# Ranking antibody Fv variants against a DUF6431 domain-containing protein from Eubacteriales

Target sequence: MIVSNKYTKIERNGMYYIIPSSAPECPHCGGAMTVRDSKRRKLILSDGTVQMFVLRRYKCKICGRIHLHLPDIMLPHKHYAREAIIETVRGERNCSAEQSTIYRWNREKMQLECQVLQMEKEAEKESRTEGEPGCRCAGN

Starting Fv: VH: QITLKESGPTLVKPTQTLTLTCTFSGFSLNTAGVSLSWIRQPPGKALEWLALIISKDIKYNNPSLKSRLTVTKDTSKNQVVLTMTNMDPVDTATYYCARDDHFTNESYWGQGTLVTVSS VL: DIQMTQSPSSLSTSVGDRVTITCRASQGDDNNLAWYQQKPGKAPKLLIYEASNLQSGVASRFSGSGSGTDFTFTISSLQPEDVATYFCQQYLGGSLTFGQGTKLEIK

Folding the sequences together gives this model.
């Protein structure tokens, strides 16, 4: 699974298509990948609104492993939006999810927070690479 | 311009270890999607893949030879080294290194070096 | 372990003829198959990548097709400079496999 913030979201026929800005590299071996197929996946907002997404699966040309391209607004194996889950476990927002679901998220809070920190670290690297004056000057 | 050049001994005795160096320029092995392969071709025969190294330091060896093969890279010298133990006359071949960019689908080969294994 | 079976092993035909070479993989796979041309004393040259895509600078008389286990390489009208040995090549699980080659000659 590849989590990314480098994509374009296109609405077509009531669904959202996630189109990566460039073909992603294989997270296992670094090889180039080709589009294998697409998978539909719902995203549930904190207010209960459901959006339907079409996500690409990629197959590595070299090792043959298949990876789902997941936008950073989602979490692996979760249907609720990343922010809906995280704000709920932080006590910052009420969510329309069932109480049993919220209970499970609270039990996973440490894991969820670690996932978000990792994603934010990757996004910070890109901001530095793309244009921060210090990042442009750093021993490139 | 991308270049690759194989270097090493041209004559090796049976049981000796062969060490070949691929010296390259114009690309980096740390670039995503770039791989370097060792391939050999006995005179008048088919190409046989020996080993591959790709970004993230992932290495693949031909399973029929893997106990005899070691591939290492030195990014500071732009070199990849193939070591092949226990050479035999059947290993007489032209040895190539080749670079493929799997994003752009570009393929560059060295000129090859003939290695003869005889007593 | 994938085996690539290439047919024919050699072919002799006339300038202007259509040439067809086939490559069969022992396992079903995707379209990550390449075709190479090798002239005597030279390193191989990539002609076709991903089964059917023509490499930049390669003449349009060359083409490839197929998917899964069965692939075909075609020269629509043979030219004198096409005398060479042709190889198919595929990746599987990081391993590369080459076909045994087809030696193409002109009558």
């Amino acid at each position: 699974m590849i989590v990314s913030n480098k994509y374009t979201k296109i609405e077509r026929n009531g669904m959202y298509y996630i189109i990566p800005s460039s073909a992603p590299e294989c997270p296992h071996c670094g090889g180039a990948m080709t589009v294998r197929d697409s998978k539909r996946r719902k995203l549930i907002l904190s207010d209960g609104t459901v959006q339907m997404f079409v996500l690409r699966r990629y197959k590595c040309k070299i090792c043959g492993r298949i990876h789902l391209h997941l936008p950073d607004i989602m979490l692996p194996h979760k249907h609720y939006a990343r922010e809906a889950i995280i704000e709920t476990v932080r006590g910052e927002r009420n969510c329309s999810a069932e109480q049993s679901t919220i209970y499970r998220w609270n039990r996973e809070k440490m894991q969820l927070e670690c996932q978000v920190l990792q994603m934010e670290k990757e996004a910070e690297k890109e901001s530095r690479t793309e244009g921060e004056p210090g990042c442009r000057c750093a021993g490139n | 311009q991308i270049t690759l050049k194989e270097s090493g001994p041209t004559l090796v005795k049976p049981t000796q270890t062969l060490t070949l160096t691929c010296t390259f320029s114009g690309f980096s092995l740390n670039t995503a999607g770039v791989s370097l392969s060792w391939i050999r071709q006995p005179p008048g025969k088919a190409l046989e893949w020996l080993a591959l190294i790709i970004s993230k330091d992932i290495k693949y060896n031909n399973p029929s030879l893997k106990s005899r093969l070691t591939v290492t890279k030195d990014t500071s010298k732009n070199q990849v080294v193939l070591t092949m133990t226990n050479m035999d006359p059947v290993d007489t071949a032209t040895y190539y290194c080749a670079r493929d960019d799997h994003f752009t689908n570009e393929s560059y080969w060295g000129q090859g070096t003939l290695v003869t294994v005889s007593s | 372990d994938i085996q690539m079976t290439q047919s024919p092993s050699s072919l002799s035909t006339s300038v202007g003829d259509r040439v067809t070479i086939t490559c069969r993989a022992s396992q079903g796979d995707d379209n990550n198959l390449a075709w190479y041309q090798q002239k005597p004393g030279k390193a191989p040259k990539l002609l076709i990548y991903e089964a059917s895509n023509l490499q930049s600078g390669v003449a349009s008389r060359f083409s490839g097709s197929g998917s899964g286990t069965d692939f075909t390489f075609t020269i629509s009208s043979l030219q004198p400079e096409d005398v060479a040995t042709y190889f198919c090549q595929q990746y599987l699980g990081g391993s590369l496999t080459f076909g045994q080659g087809t030696k193409l000659e002109i009558k």

The site centred on two cysteine-containing loops of the target, Ala23 to Ala32 and Lys61 to Cys63, with Lys59 on an adjoining strand. The heavy chain (HC) covered the first loop and shared the second with the light chain (LC). Binder residues carry HC or LC below, unprefixed residues are the target's, and numbering is sequential along each chain.

Nothing here was measured: the structures were predicted, and each effect came from comparing the computed interfaces.

## HC Phe103→Leu

In CDR-H3, HC Phe103 lay across Ala23, Pro24, Glu25 and Ala32. With leucine there, the candidate came out behind the starting design in the prediction. It could not be placed reliably, but a smaller, branched side chain probably covers this patch less well than a flat ring.

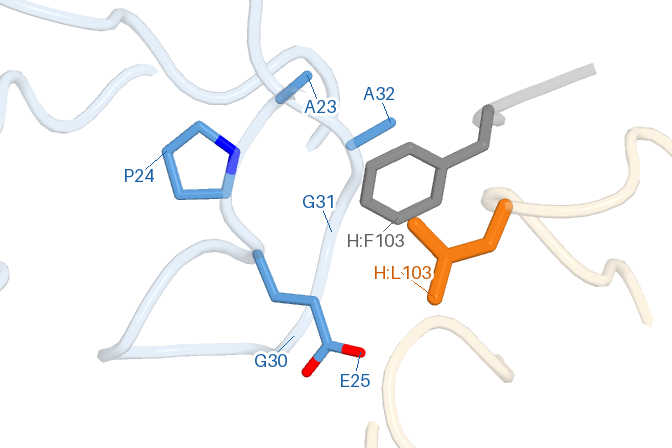
HC Phe103→Leu near Ala23, Pro24, Glu25 and Ala32, with the old side chain gray, the new one orange and target residues blue. In every panel, a dashed line is a polar contact in that particular model; the text counts only contacts that most of the models share.

## HC Ile54→Phe

HC Ile54 in CDR-H2 touched both loops, at Cys29 and Ile62. The modelled interface deteriorated with phenylalanine. No dependable pose emerged, and the ring may simply have been too bulky for the space.

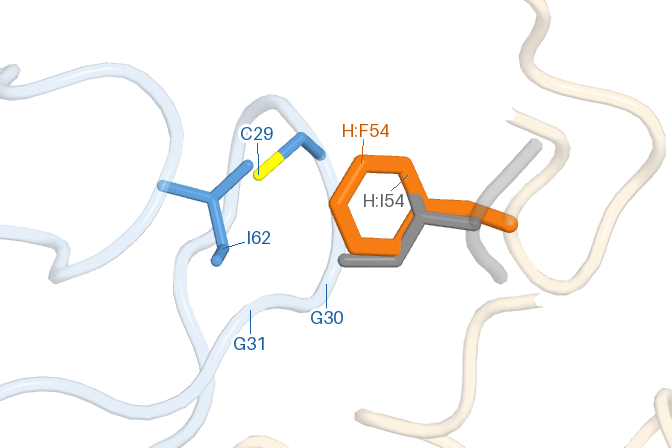
HC Ile54→Phe, overlaid on the earlier design's pose, near Cys29, Gly30 and Ile62.

## HC Asn105→Asp

HC Asn105 in CDR-H3 hydrogen-bonded to Lys61. Aspartate was predicted to be neutral and was not kept. It formed a salt bridge with the same lysine, but the cost of desolvating another charge may have cancelled the gain.

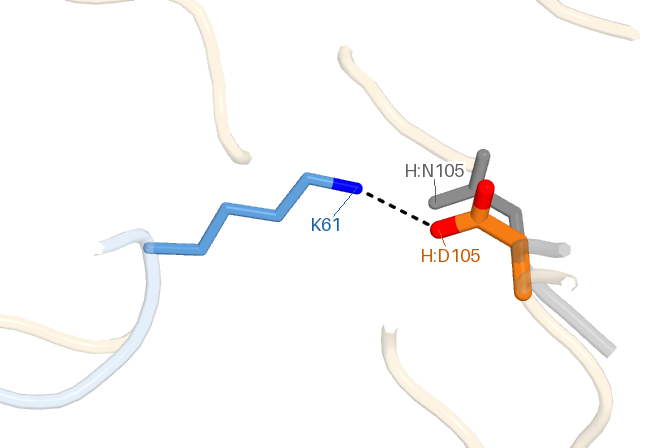
HC Asn105→Asp beside Lys61.

## LC Glu50→Asp

LC Glu50 in CDR-L2 made a salt bridge with Lys61. Predicted binding was weaker with aspartate, and the geometry was uncertain. Since the charge was unchanged, the shorter reach is the likely explanation.

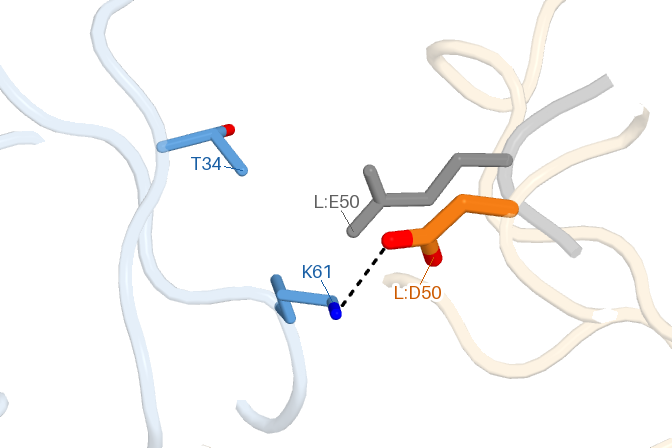
LC Glu50→Asp with Thr34 and Lys61.

## LC Asn32→Tyr

In CDR-L1, LC Asn32 rested against Lys61 and hydrogen-bonded to its backbone. Tyrosine was predicted to be deleterious. Its contacts could not be assigned with confidence, though a large ring would plausibly crowd a spot so close to the target's main chain.

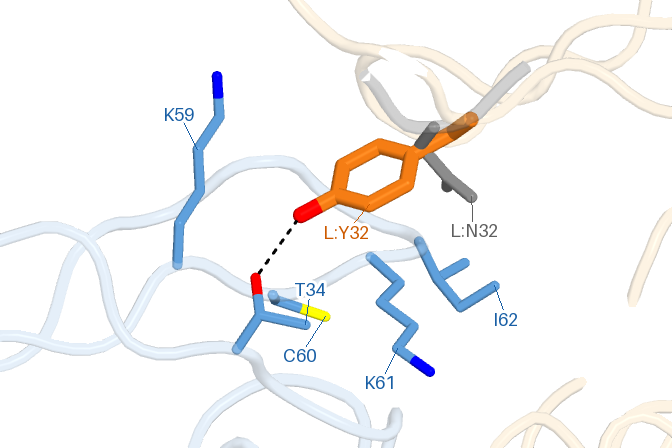
LC Asn32→Tyr near Thr34 and the stretch from Lys59 to Ile62.

## HC His102→Gly

HC His102 in CDR-H3 leaned on Ile62, while its backbone hydrogen-bonded to Lys61. The modelled interface improved with glycine, and this candidate replaced the starting design as the current lead.

The backbone bond survived, the Ile62 contact went, and HC Lys56 gained a main-chain hydrogen bond with the backbone of Cys29. Removing the imidazole may have let the heavy chain settle more closely against the first loop.

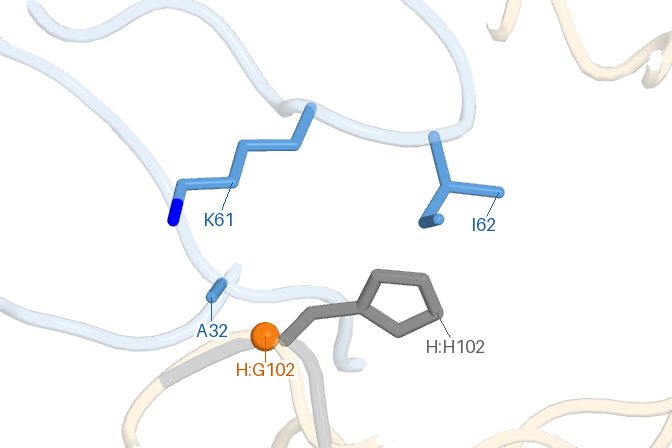
HC His102→Gly with Ala32, Lys61 and Ile62.

## HC Gly33→Ser

HC Gly33 in CDR-H1 was hydrogen-bonded to Gly30, backbone to backbone. The serine candidate was expected to be a much weaker binder than the current lead. It had no reliable pose, which suggests that the two main chains met too closely to admit a side chain.

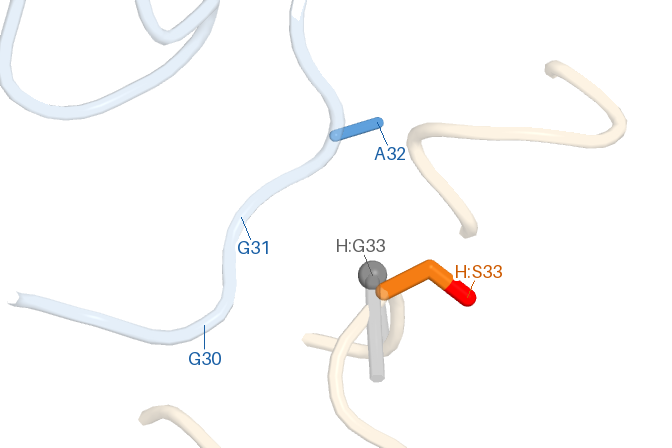
HC Gly33→Ser, overlaid on the earlier design's pose, beside Gly30, Gly31 and Ala32.

## LC Tyr91→Leu

LC Tyr91 in CDR-L3 sat against Ile62. Leucine came out ahead in the prediction and joined HC Gly102 in the current lead. It touched the same residue, so the contacts alone do not explain the gain. A compact aliphatic group may fit against isoleucine more comfortably than a phenol does.

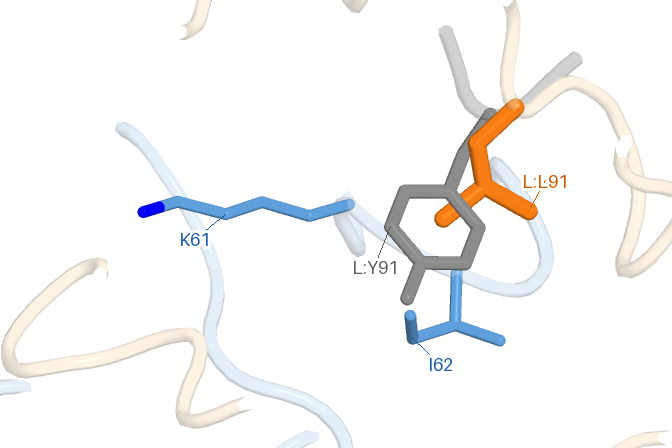
LC Tyr91→Leu next to Lys61 and Ile62.

## LC Asn32→Glu

In the current lead, LC Asn32 still bonded to the backbone of Lys61. Glutamate left predicted binding about the same and was not carried forward. The hydrogen bond gave way to packing against Lys61, and attraction between the opposite charges perhaps made up the difference. Being slimmer and more flexible than tyrosine, glutamate may also have been easier to accommodate.

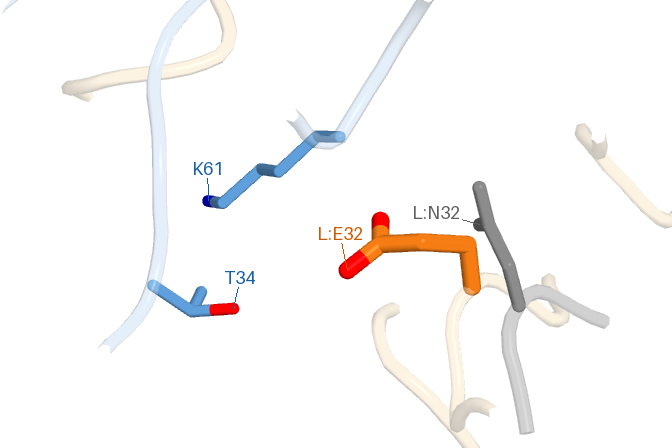
LC Asn32→Glu with Thr34 and Lys61.

## HC Gly33→Ser with LC Leu91 present

The serine mutation was repeated on the updated lead, where HC Gly33 retained its backbone bond to Gly30. Again the modelled interface deteriorated sharply, with no trustworthy placement. The light-chain change had apparently made no extra room here.

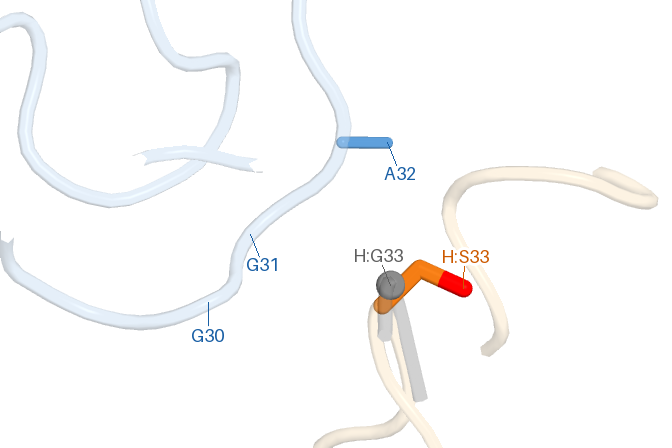
HC Gly33→Ser in the LC Leu91 background, near Gly30, Gly31 and Ala32.

## HC Gly33→Leu

Next, leucine replaced the same glycine opposite Gly30. This candidate fell far behind in the prediction and also lacked a settled pose. A small polar residue and a larger hydrophobic one had now fared alike, pointing to a need for glycine's minimal size or its backbone freedom.

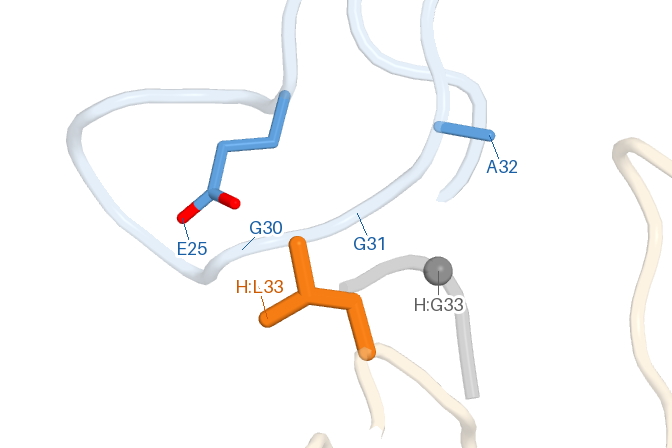
HC Gly33→Leu, overlaid on the earlier design's pose, near Glu25 and Gly30 to Ala32.

## HC Ile54→Ser

By this stage HC Ile54 contacted Gly30 as well as Cys29 and Ile62. Serine was predicted to be beneficial and entered the current lead.

It gave up the Gly30 and Ile62 contacts, stayed against Cys29 and added a hydrogen bond to that residue's backbone. Taken with the phenylalanine result, this suggests that a small side chain able to satisfy an exposed peptide group suits the position better than hydrophobic bulk.

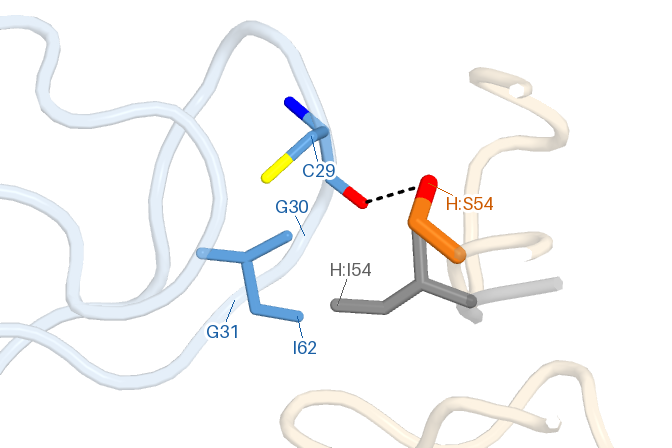
HC Ile54→Ser with Cys29, Gly30, Gly31 and Ile62.

## HC Ser55→Ala

Next door in CDR-H2, HC Ser55 hydrogen-bonded to the backbone of Gly30. Alanine came out level in the prediction, so serine stayed. The new residue rested on Gly30 without the bond, implying that the hydroxyl offered little net advantage.

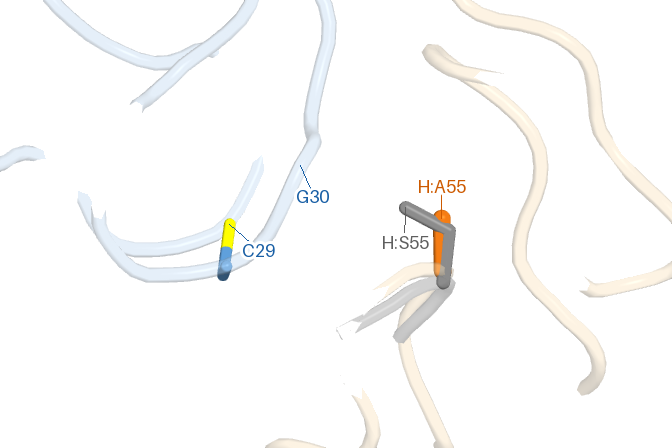
HC Ser55→Ala beside Cys29 and Gly30.

## HC Tyr60→Asn

HC Tyr60 in CDR-H2 only grazed His28, Ile62 and Cys63. The asparagine candidate was expected to be a weaker binder and was dropped. The new residue made no consistent contact with the target. Losing such light contacts hardly explains the result, so the ring may also have supported neighbouring binder loops.

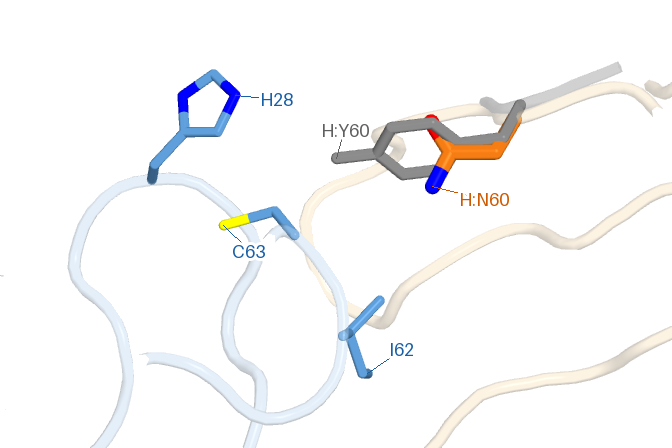
HC Tyr60→Asn near His28, Ile62 and Cys63.

## HC Ile58→Arg

HC Ile58, also in CDR-H2, lay against His28 and Cys29. Arginine made no appreciable difference to the modelled interface, and the current lead stood. It kept both contacts and added a hydrogen bond to the His28 backbone, a gain possibly offset by the cost of ordering a long side chain.

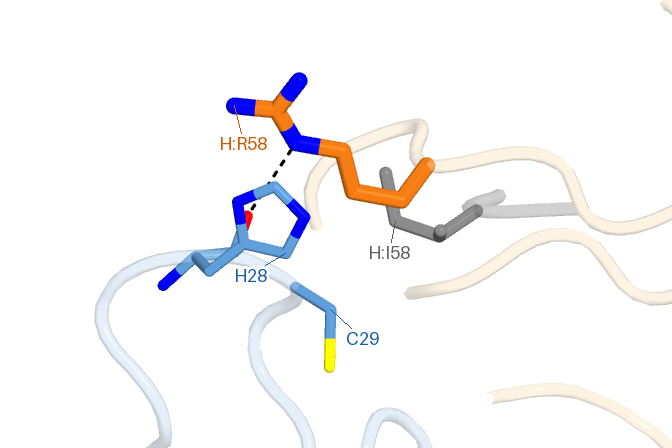
HC Ile58→Arg beside His28 and Cys29.

## The final design and what the predictions favor

The best design overall was HC Ile54→Ser / HC His102→Gly / LC Tyr91→Leu. Its predicted binding was much stronger than that of the start, and its interface was modelled with moderate confidence.

Final Fv: VH: QITLKESGPTLVKPTQTLTLTCTFSGFSLNTAGVSLSWIRQPPGKALEWLALISSKDIKYNNPSLKSRLTVTKDTSKNQVVLTMTNMDPVDTATYYCARDDGFTNESYWGQGTLVTVSS VL: DIQMTQSPSSLSTSVGDRVTITCRASQGDDNNLAWYQQKPGKAPKLLIYEASNLQSGVASRFSGSGSGTDFTFTISSLQPEDVATYFCQQLLGGSLTFGQGTKLEIK

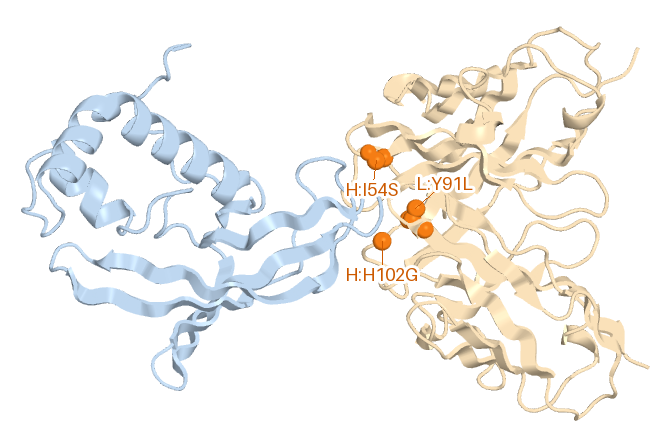
The final complex, with the target pale blue, the binder pale orange and the side chains that differ from the start as orange spheres.

Along the target's first loop, the predictions favored a close approach to the backbone of Cys29 and Gly30. That meant glycine at HC 33 above all, with a small hydrogen-bonding residue at HC 54 and an aromatic ring at HC 103 to cover Ala23, Glu25 and Ala32.

Around Lys61 and Ile62, they favored glycine at HC 102, the full reach of glutamate at LC 50, leucine over tyrosine at LC 91, and asparagine or glutamate at LC 32. The final model also showed salt bridges from HC Lys56 to Glu25 and from LC Asp30 to Lys59, plus a backbone bond from LC Gly94 to Ile62, but those positions were never varied.

The changes to avoid, by these predictions, were adding a side chain at HC 33, putting rings at HC 54 or LC 32, shortening LC Glu50, and removing the rings of HC Phe103 or HC Tyr60. The mutations tried at HC 55, HC 58 and HC 105 were tolerated, and an added hydrogen bond or salt bridge did not by itself strengthen predicted binding.